# An antibody Fv against a DUF5675 domain

The surface this antibody covers combines an exposed strand near the target's N-terminus, a neighbouring helical face and the loops around them. The target is a DUF5675 domain-containing protein from Planctomycetota, and the binder is an Fv made of a heavy and a light variable domain. Every structure and binding outcome here comes from prediction rather than from experiment.

Target sequence: MAAVTKNYRVDGRDDYTLTYQKKWNGTYEIHCSRHPHNPQSRSMNDCHLGSDGKVCVASGKEPRSLDKAKAIGMAFAEGYSHYVRTGIFPNGAKRVNV

Starting design: VH: QVQLVQSGAEVKKPGSSVKVSCKASGGTSISSRFSWVRQAPGQGLEWMGWIIRVIDQPNYAQKFQGRVIITADESSNTAYMELNSLKSEDTAVYYCAKTTGLIEDLDTGTYYTYSVIWGQGTMVTVSS VL: DIVLTQTPLSLPVSLGDQASISCRSSQSLDYGDGYTYLHWYLQKPGQSPKLLIYKVSNRSSGVPDRFSGSGSGTDFTLKISRVEAEDLGVYFCSQEFYLPSITFGAGTKLELK

Here is the predicted structure of the unmutated complex.
């Protein structure tokens, strides 16, 4: 399956390497192999990155085009850069009362 | 260029609900966030909440907690804001806004400056 | 909650004048990531707001260099070196320092004398 790897710099200071891998079912997975150091919680629910380097996308929301996958990957990079410095992903921290 | 097109004006009775749509079009999106902001006639801007596609969890201003539902449909590239239990003071123009952070594609040199793109606004009038 | 106080609320000018608008925050906006998330918007009559300045001093794409932003901590300023007719409208400051909360100043109306 074809994979596309992109390198980004967020806010002029945080470098990311993201690989967009098309799966046989037509969806894309997003894998992050380079990112800034995370001194915060590494819980997937908090940082949106799995221990295997997979960017977490809500079940049933997986992208089906490269352009959409890239949009999600860039949004992840922005949120992660904020999170590693503040402990807050821009959509706020998880809530116990929803 | 990326454009946000909102649904049309609505007239509602007190106690009812309204759902405003915001469709993004015009190219590759790099936005991390869709916000909803309202403006009562002759008044300033009031943030209602946002949603980020990565998390798919909305975050609401405390004032609107329990009355507002913000969602996104990835297949249609559309965000929604539903406001329940409408009152006359909810009469306002409702805006969606999409924030794009500062990011550079190091492979091509493409440079996305920090930007906020606003929809055209949706007038919601609440009257008996 | 962070309150942003703009002064003046109305700023009458002649074309070609220098204009200066103040935004003061109830708390320091010096955030832990080395940036200050204080932004400026212009809303022209009948239009949606448009971003002018982000993170205190950075001009948004397509914004002329006659617009400049400065400040730190609690005190921020937007300056227009030579007002043109297209600059008339209402200016808002905004902050997103205390996420998930975003707040706006009440606005400053830039209008002809």
């Amino acid at each position: 399956m074809a994979a596309v790897t992109k390198n980004y710099r967020v806010d002029g200071r945080d470098d990311y390497t993201l690989t967009y891998q098309k799966k046989w079912n037509g969806t894309y997975e997003i894998h992050c192999s380079r990112h800034p150091h995370n001194p915060q919680s590494r819980s997937m629910n908090d940082c949106h990155l799995g221990s295997d380097g997979k960017v977490c996308v809500a079940s049933g929301k997986e992208p089906r085009s490269l352009d959409k996958a890239k949009a999600i990957g860039m949004a992840f990079a922005e949120g992660y850069s904020h999170y590693v410095r503040t402990g807050i992903f821009p959509n706020g921290a998880k809530r116990v009362n929803v | 260029q990326v454009q946000l097109v909102q649904s049309g004006a609505e007239v509602k009775k007190p106690g009812s609900s309204v759902k405003v749509s915001c469709k993004a079009s015009g190219g590759t999106s790099i936005s991390s966030r869709f916000s909803w902001v309202r403006q009562a006639p002759g008044q300033g801007l009031e943030w209602m909440g946002w949603i980020i596609r990565v998390i798919d969890q909305p975050n609401y201003a405390q004032k609107f907690q329990g009355r507002v539902i913000i969602t996104a449909d990835e297949s249609s590239n559309t965000a929604y804001m539903e406001l329940n239990s409408l009152k006359s003071e909810d009469t306002a123009v409702y805006y969606c806004a999409k924030t794009t952070g500062l990011i550079e594609d190091l492979d091509t040199g493409t440079y996305y400056t920090y930007s906020v793109i606003w929809g055209q606004g949706t007038m919601v009038t609440v009257s008996s | 909650d962070i309150v942003l106080t703009q002064t003046p609320l109305s700023l009458p000018v002649s074309l070609g004048d220098q204009a200066s608008i103040s935004c003061r925050s109830s708390q320091s906006l010096d955030y832990g990531d080395g940036y200050t998330y204080l932004h400026w918007y212009l809303q022209k009559p009948g239009q949606s707001p448009k971003l002018l300045i982000y993170k205190v001093s950075n001009r948004s794409s397509g914004v002329p260099d006659r617009f400049s932003g400065s400040g730190s901590g609690t005190d921020f300023t937007l300056k227009i070196s030579r007002v043109e007719a297209e600059d008339l409208g209402v200016y808002f400051c905004s902050q997103e320092f205390y996420l998930p909360s975003i707040t706006f100043g009440a606005g400053t109306k830039l209008e002809l004398k």

Residues are numbered sequentially along each chain, not by an antibody scheme. At the start, heavy CDR-H3 runs alongside target residues K6 to D11, CDR-H2 reaches target I72, P90 and N91, and light CDR-L1 lies near target R13, R85 and T86. Each step is made on the best design so far and compared with it.

## CDR-H3 along the target strand

The first step, heavy E104→W, is predicted to destabilize the complex. Tryptophan keeps the backbone hydrogen bond to target R9 and leans against that residue, but the pose shifts. Heavy G101 loses its hydrogen bond to target E78, and heavy I103 leaves target V10. The ring may cost more in loop placement than it adds in contact.

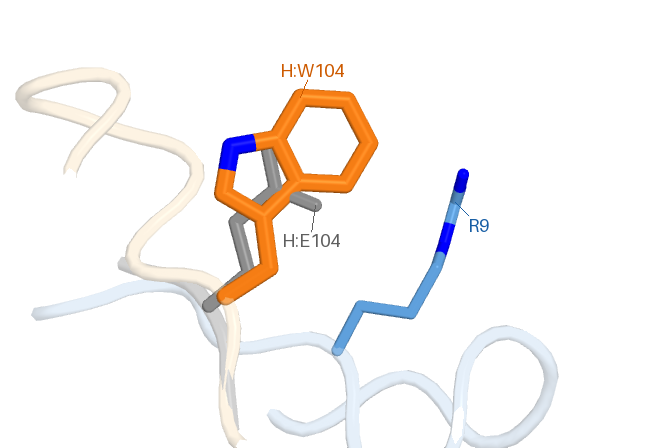
Heavy E104→W beside target R9, with the old side chain gray, the new one orange and the target blue. Dashes in these pictures mark polar contacts in a single prediction; the text counts only contacts that most of the models share.

With heavy D107→T, predicted stability stays about the same, so aspartate remains. Threonine still touches target K6 and hydrogen-bonds to the target N7 backbone. It gives up the K6 salt bridge and the other bond to N7, while light D33 loses its salt bridge to target R13. A charge at heavy 107 appears dispensable.

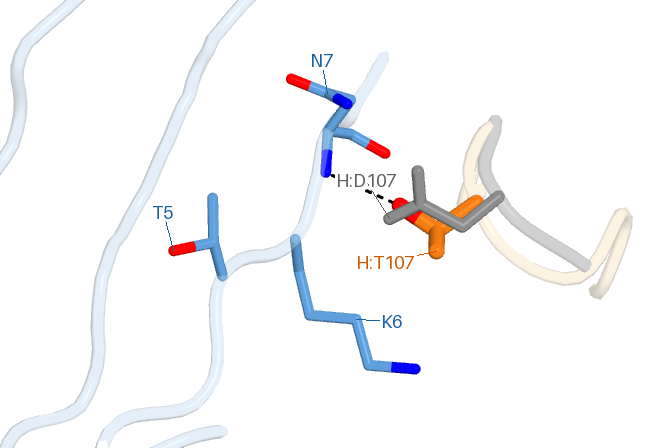
Heavy D107→T with target T5, K6 and N7.

Heavy D107→L is predicted to destabilize the complex severely, and the antibody can no longer be placed reliably. Unlike aspartate or threonine, leucine has no side-chain oxygen to offer target N7, which may be the problem.

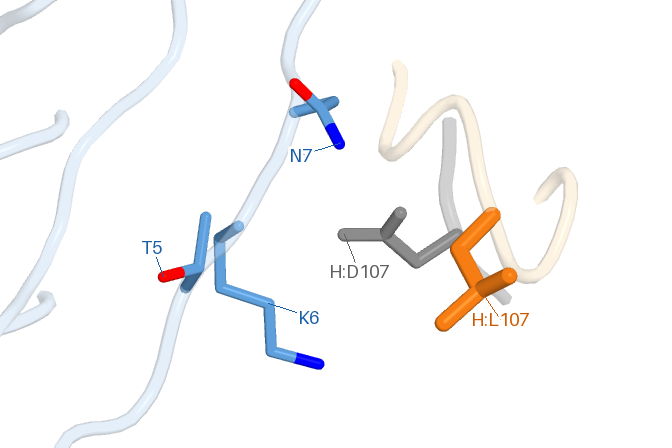
Heavy D107→L near target T5, K6 and N7.

Predicted destabilization follows heavy E104→R. The backbone bond to target R9 survives, and heavy E74 gains a salt bridge to target K68, so the contacts do not explain the result. A positive charge beside R9 is a plausible cost, and both replacements here remove an acid that could complement it.

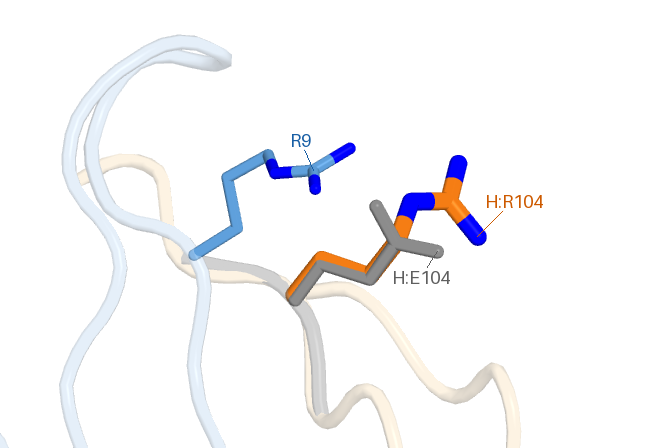
Heavy E104→R next to target R9.

## CDR-L1 and the heavy-chain loops

Light G32→R is predicted to stabilize the complex and is carried forward. Glycine has no lasting contact with the target, whereas arginine brushes target Q40 and R85. Heavy D107 also settles against target N7. These are modest additions, and replacing a flexible glycine may also steady the loop.

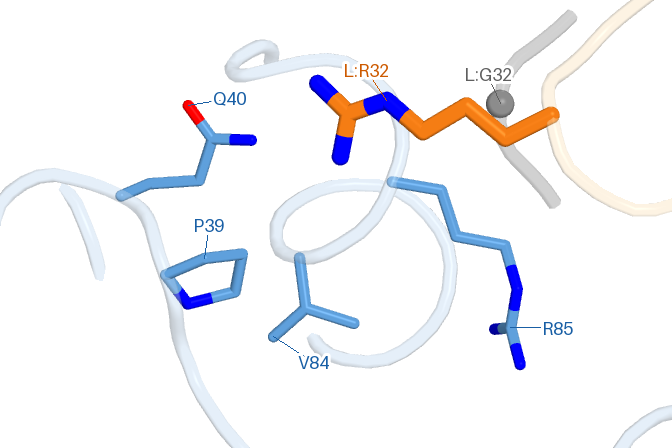
Light G32→R near target P39, Q40, V84 and R85, with the old binder laid onto the new pose.

Together, heavy D107→R/T108→Q are predicted to destabilize the complex greatly, leaving no trustworthy pose. Arginine replaces an acid paired with target K6, so repulsion is a reasonable suspect. Heavy T108 only grazes K6 beforehand, but its share of the loss cannot be separated out.

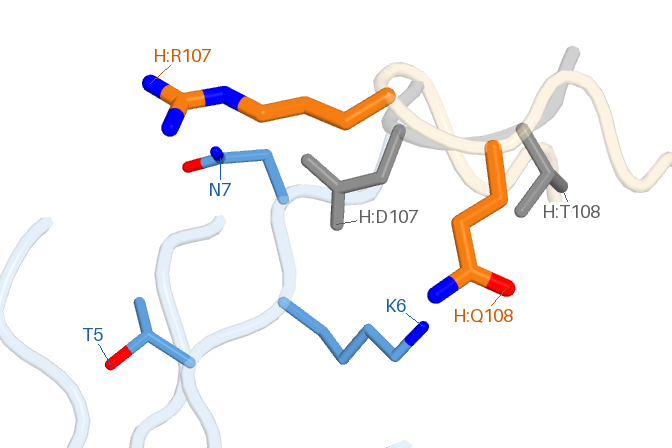
Heavy D107→R/T108→Q with target T5, K6 and N7.

The step heavy N59→G/light Y31→K also brings a large predicted destabilization. Glycine abandons the contact with target G92, and lysine only skims target H82 and T86, where tyrosine rested firmly on T86. Heavy W50 loses its hydrogen bond to the target P90 backbone, and the salt bridge from light D33 to target R13 breaks. Either change could be responsible.

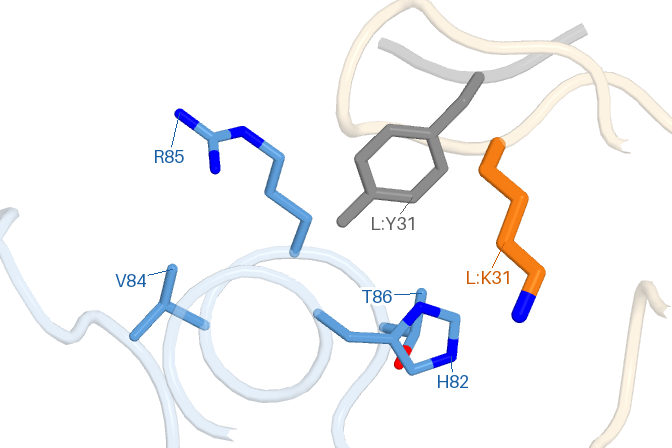
Light Y31→K among target H82, V84, R85 and T86.

Heavy N59→A/L106→P is predicted to destabilize the complex sharply, and no dependable pose emerges. Heavy L106 normally pairs its backbone with target N7 and lies across target N7, Y8 and R9. Proline has no amide hydrogen and fits poorly into paired strands, although removing the asparagine that touches target G92 could also contribute.

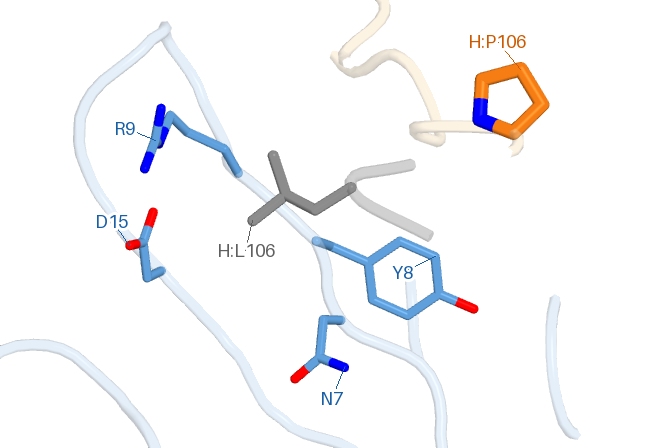
Heavy L106→P near target N7, Y8, R9 and D15, with the variant laid onto the earlier design's pose.

Changing light R32→N is predicted to destabilize the complex. The shorter side chain glances off target R85 and T86 and no longer reaches target Q40. Heavy D105 gains contact with target Y8, but heavy W50 loses its bond to target P90. Since arginine outperforms both glycine and asparagine, its reach may be what counts.

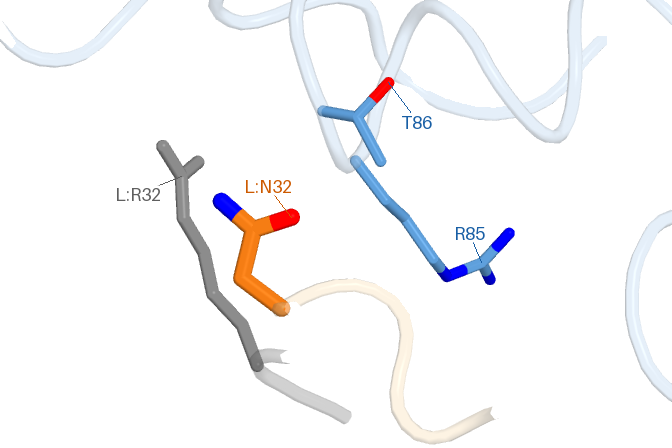
Light R32→N beside target R85 and T86, with the old binder laid onto the new pose.

For heavy L106→Y, the prediction is a far less stable complex. Tyrosine preserves leucine's contacts and adds a hydrogen bond to target R9, while heavy D56 and D105 gain contact with target K61 and Y8, respectively. However, heavy D107 loses its salt bridge to target K6 and its close fit against N7, and light D33 parts from target R13. The larger ring may disturb its neighbours.

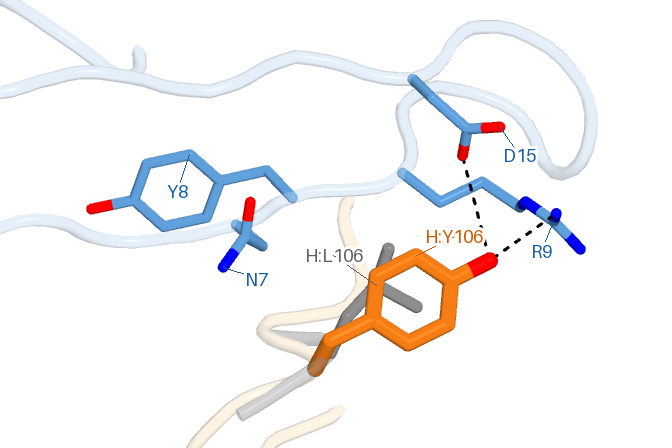
Heavy L106→Y against target N7, Y8, R9 and D15.

## CDR-H2 and CDR-H3 across the helix and strand

Heavy D56→G is predicted to destabilize the complex. Aspartate forms a salt bridge with target K61, which glycine cannot replace, and heavy I103 also slips off target V10. Both the lost charge pair and a looser CDR-H2 could matter.

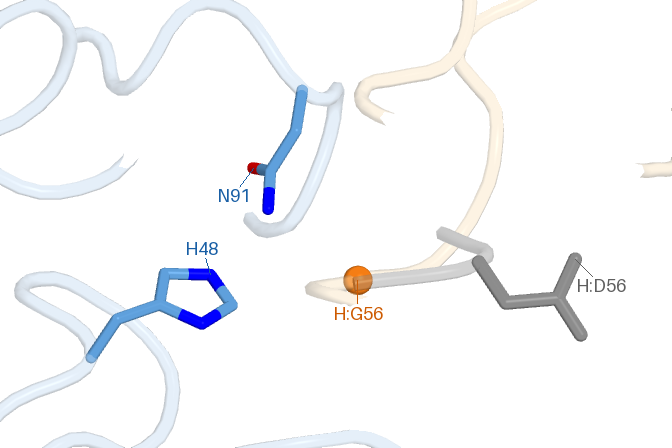
Heavy D56→G with target H48 and N91, the old binder laid onto the new pose.

A large predicted destabilization comes with heavy L106→G, for which no convincing pose is found. Glycine could still make the backbone bond to target N7, but has no side chain to cover target N7, Y8 and R9. Taken with tyrosine and proline, this suggests a need for a medium-sized hydrophobic residue that suits a strand.

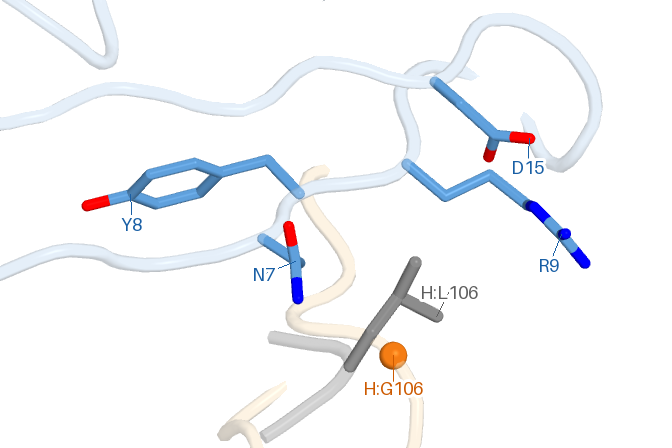
Heavy L106→G near target N7, Y8, R9 and D15.

Heavy V54→Y leaves predicted stability essentially unchanged, and valine stays. Valine touches target I72, while tyrosine also reaches target V57, A75 and F76 and hydrogen-bonds to the backbones of target A58 and F76. Heavy D56 moves against target K61 too. The contacts do not explain why this richer interface earns nothing.

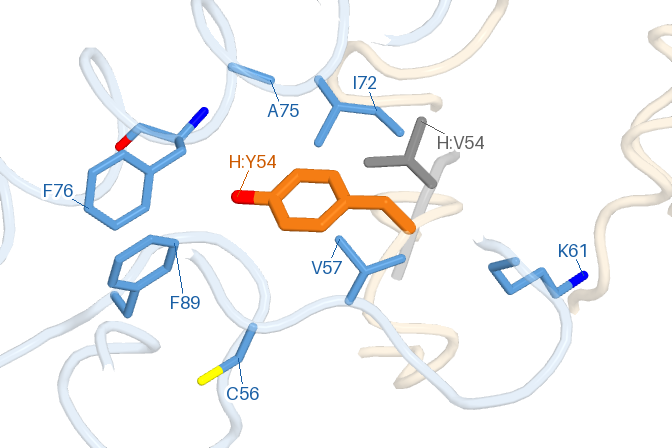
Heavy V54→Y among target V57, I72, A75 and F76, with the old binder laid onto the new pose.

The complex is predicted to be destabilized by heavy L102→R. Arginine retains both the backbone bond and the close contact with target D11, but forms no salt bridge with it. Meanwhile light D33 loses its bridge to target R13. Placing opposite charges near each other does not guarantee that they pair.

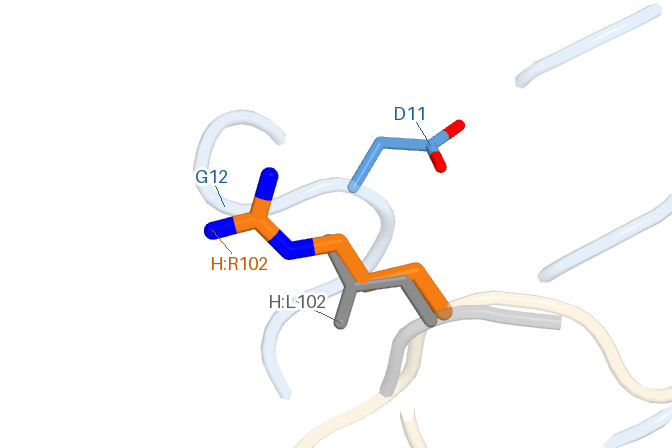
Heavy L102→R beside target D11 and G12.

Heavy I52→F/P58→L is predicted to destabilize the complex. Phenylalanine trades isoleucine's contact with target N91 for target A75 and P90, and neither residue at heavy 58 touches the target consistently. Heavy W50 loses its bond to target P90, heavy D56 its bridge to target K61, and light Y31 its contact with target T86. Added bulk or the missing proline might reshape the loop.

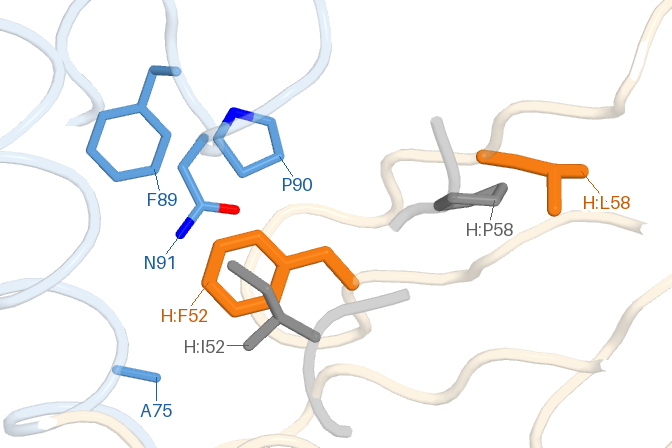
Heavy I52→F/P58→L near target A75, F89, P90 and N91.

With heavy D107→S, the complex is predicted to be destabilized. Of aspartate's contacts, serine keeps only the hydrogen bond to the target N7 backbone. Heavy D56 and D105 gain contact with target K61 and Y8, but heavy W50 loses its bond to target P90. Threonine, tolerated in the starting design, still touches target K6, so this position may need both a short polar group and enough body to meet that lysine.

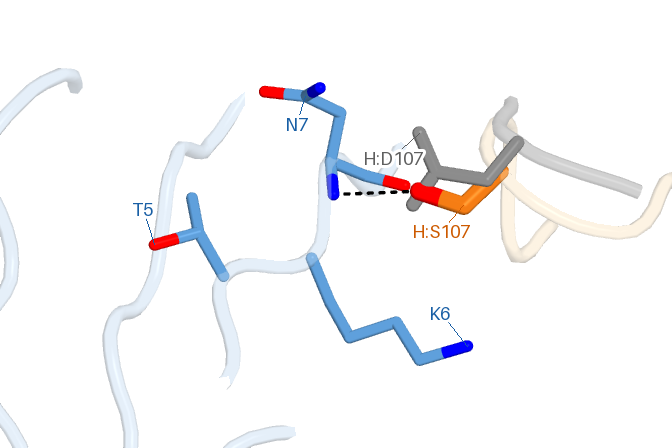
Heavy D107→S with target T5, K6 and N7.

## Around the contact loops

Heavy R53→M is predicted to stabilize the complex and joins light R32 in the best design so far. Neither side chain makes lasting contact with the target. Heavy N59 gains a hydrogen bond to the target P90 backbone, while heavy I52 leaves target N91. The benefit is presumably indirect, perhaps through loop shape or reduced positive charge.

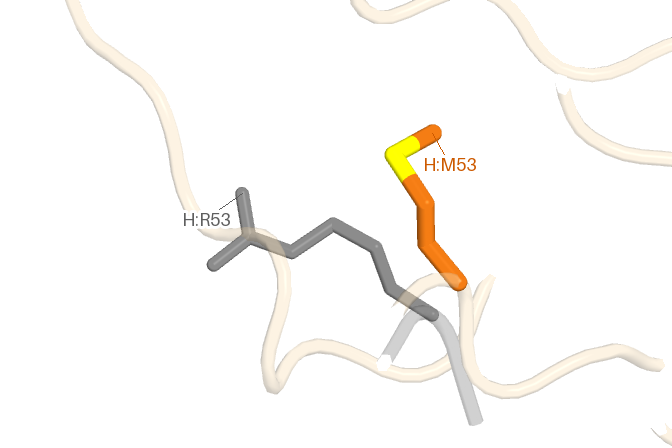
Heavy R53→M, with no target residue close enough to be drawn.

The pair heavy L102→E/light Y37→L is predicted to stabilize the complex further, and both changes are kept. Glutamate preserves leucine's backbone bond and contact with target D11, despite bringing like charges together. Light L37 withdraws to the edge of target H82, and light Y35 now rests against H82 and hydrogen-bonds to it, leaving target R13. Heavy I52 regains target N91 as heavy I55 loses it, and heavy N59 drops its bond to target P90. The smaller leucine may make room for light Y35, but neither change is tested alone.

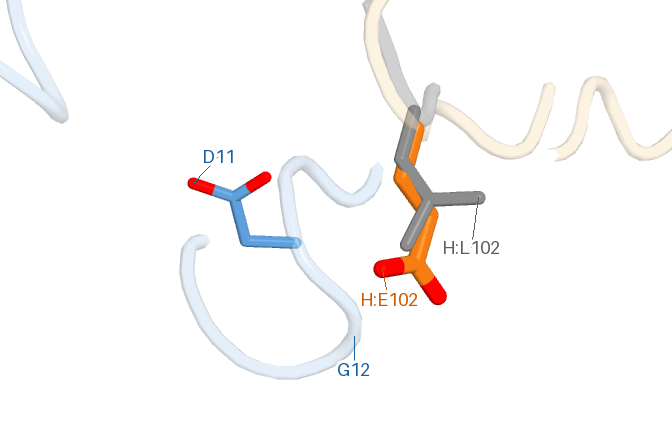
Heavy L102→E next to target D11 and G12.

## What the target wants from a binder

The best design overall carries heavy R53→M/L102→E and light G32→R/Y37→L. It is predicted to form a far more stable complex than the starting design, with a confidently modelled interface.

Final design: VH: QVQLVQSGAEVKKPGSSVKVSCKASGGTSISSRFSWVRQAPGQGLEWMGWIIMVIDQPNYAQKFQGRVIITADESSNTAYMELNSLKSEDTAVYYCAKTTGEIEDLDTGTYYTYSVIWGQGTMVTVSS VL: DIVLTQTPLSLPVSLGDQASISCRSSQSLDYRDGYTLLHWYLQKPGQSPKLLIYKVSNRSSGVPDRFSGSGSGTDFTLKISRVEAEDLGVYFCSQEFYLPSITFGAGTKLELK

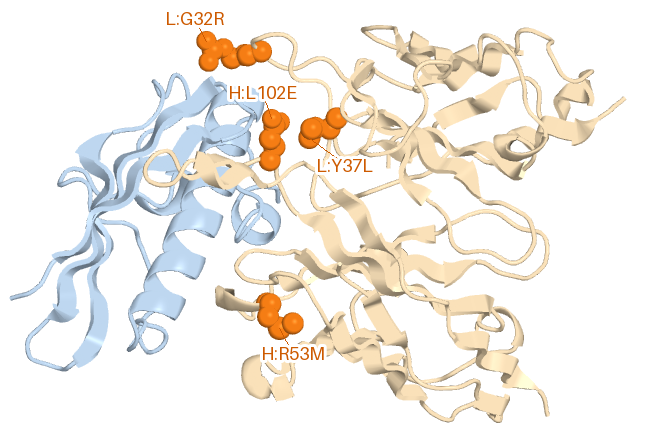
The final complex, with the target pale blue, the binder pale orange and the changed side chains as orange spheres.

The predictions favor a CDR-H3 that pairs backbone to backbone with the target strand, through heavy 102, 104 and 106 against target D11, R9 and N7. Heavy I103 supplies a hydrophobic contact with target Y8, V10 and M74. Leucine is preferred at heavy 106, glutamate at 104, and aspartate or threonine at 107, where the acids D105 and D107 meet target K6.

Around that strand, the predictions favor keeping the acid at heavy 56 and a neutral methionine at heavy 53, with valine sufficient at heavy 54 against the target helix. On the light chain, a long arginine at 32 reaches target P39 and R85, and tyrosines at 31 and 35 cover target R85 and T86, with Y35 also holding H82. Glutamate at heavy 102 and leucine at light 37 are supported only as a pair.

The changes to avoid, on these predictions, are arginine at heavy 102 or 104, large rings at 104 or 106, and leucine or serine at 107. Glycine at heavy 106 is strongly disfavored, as are the combinations that put proline there, arginine at heavy 107 or lysine at light 31.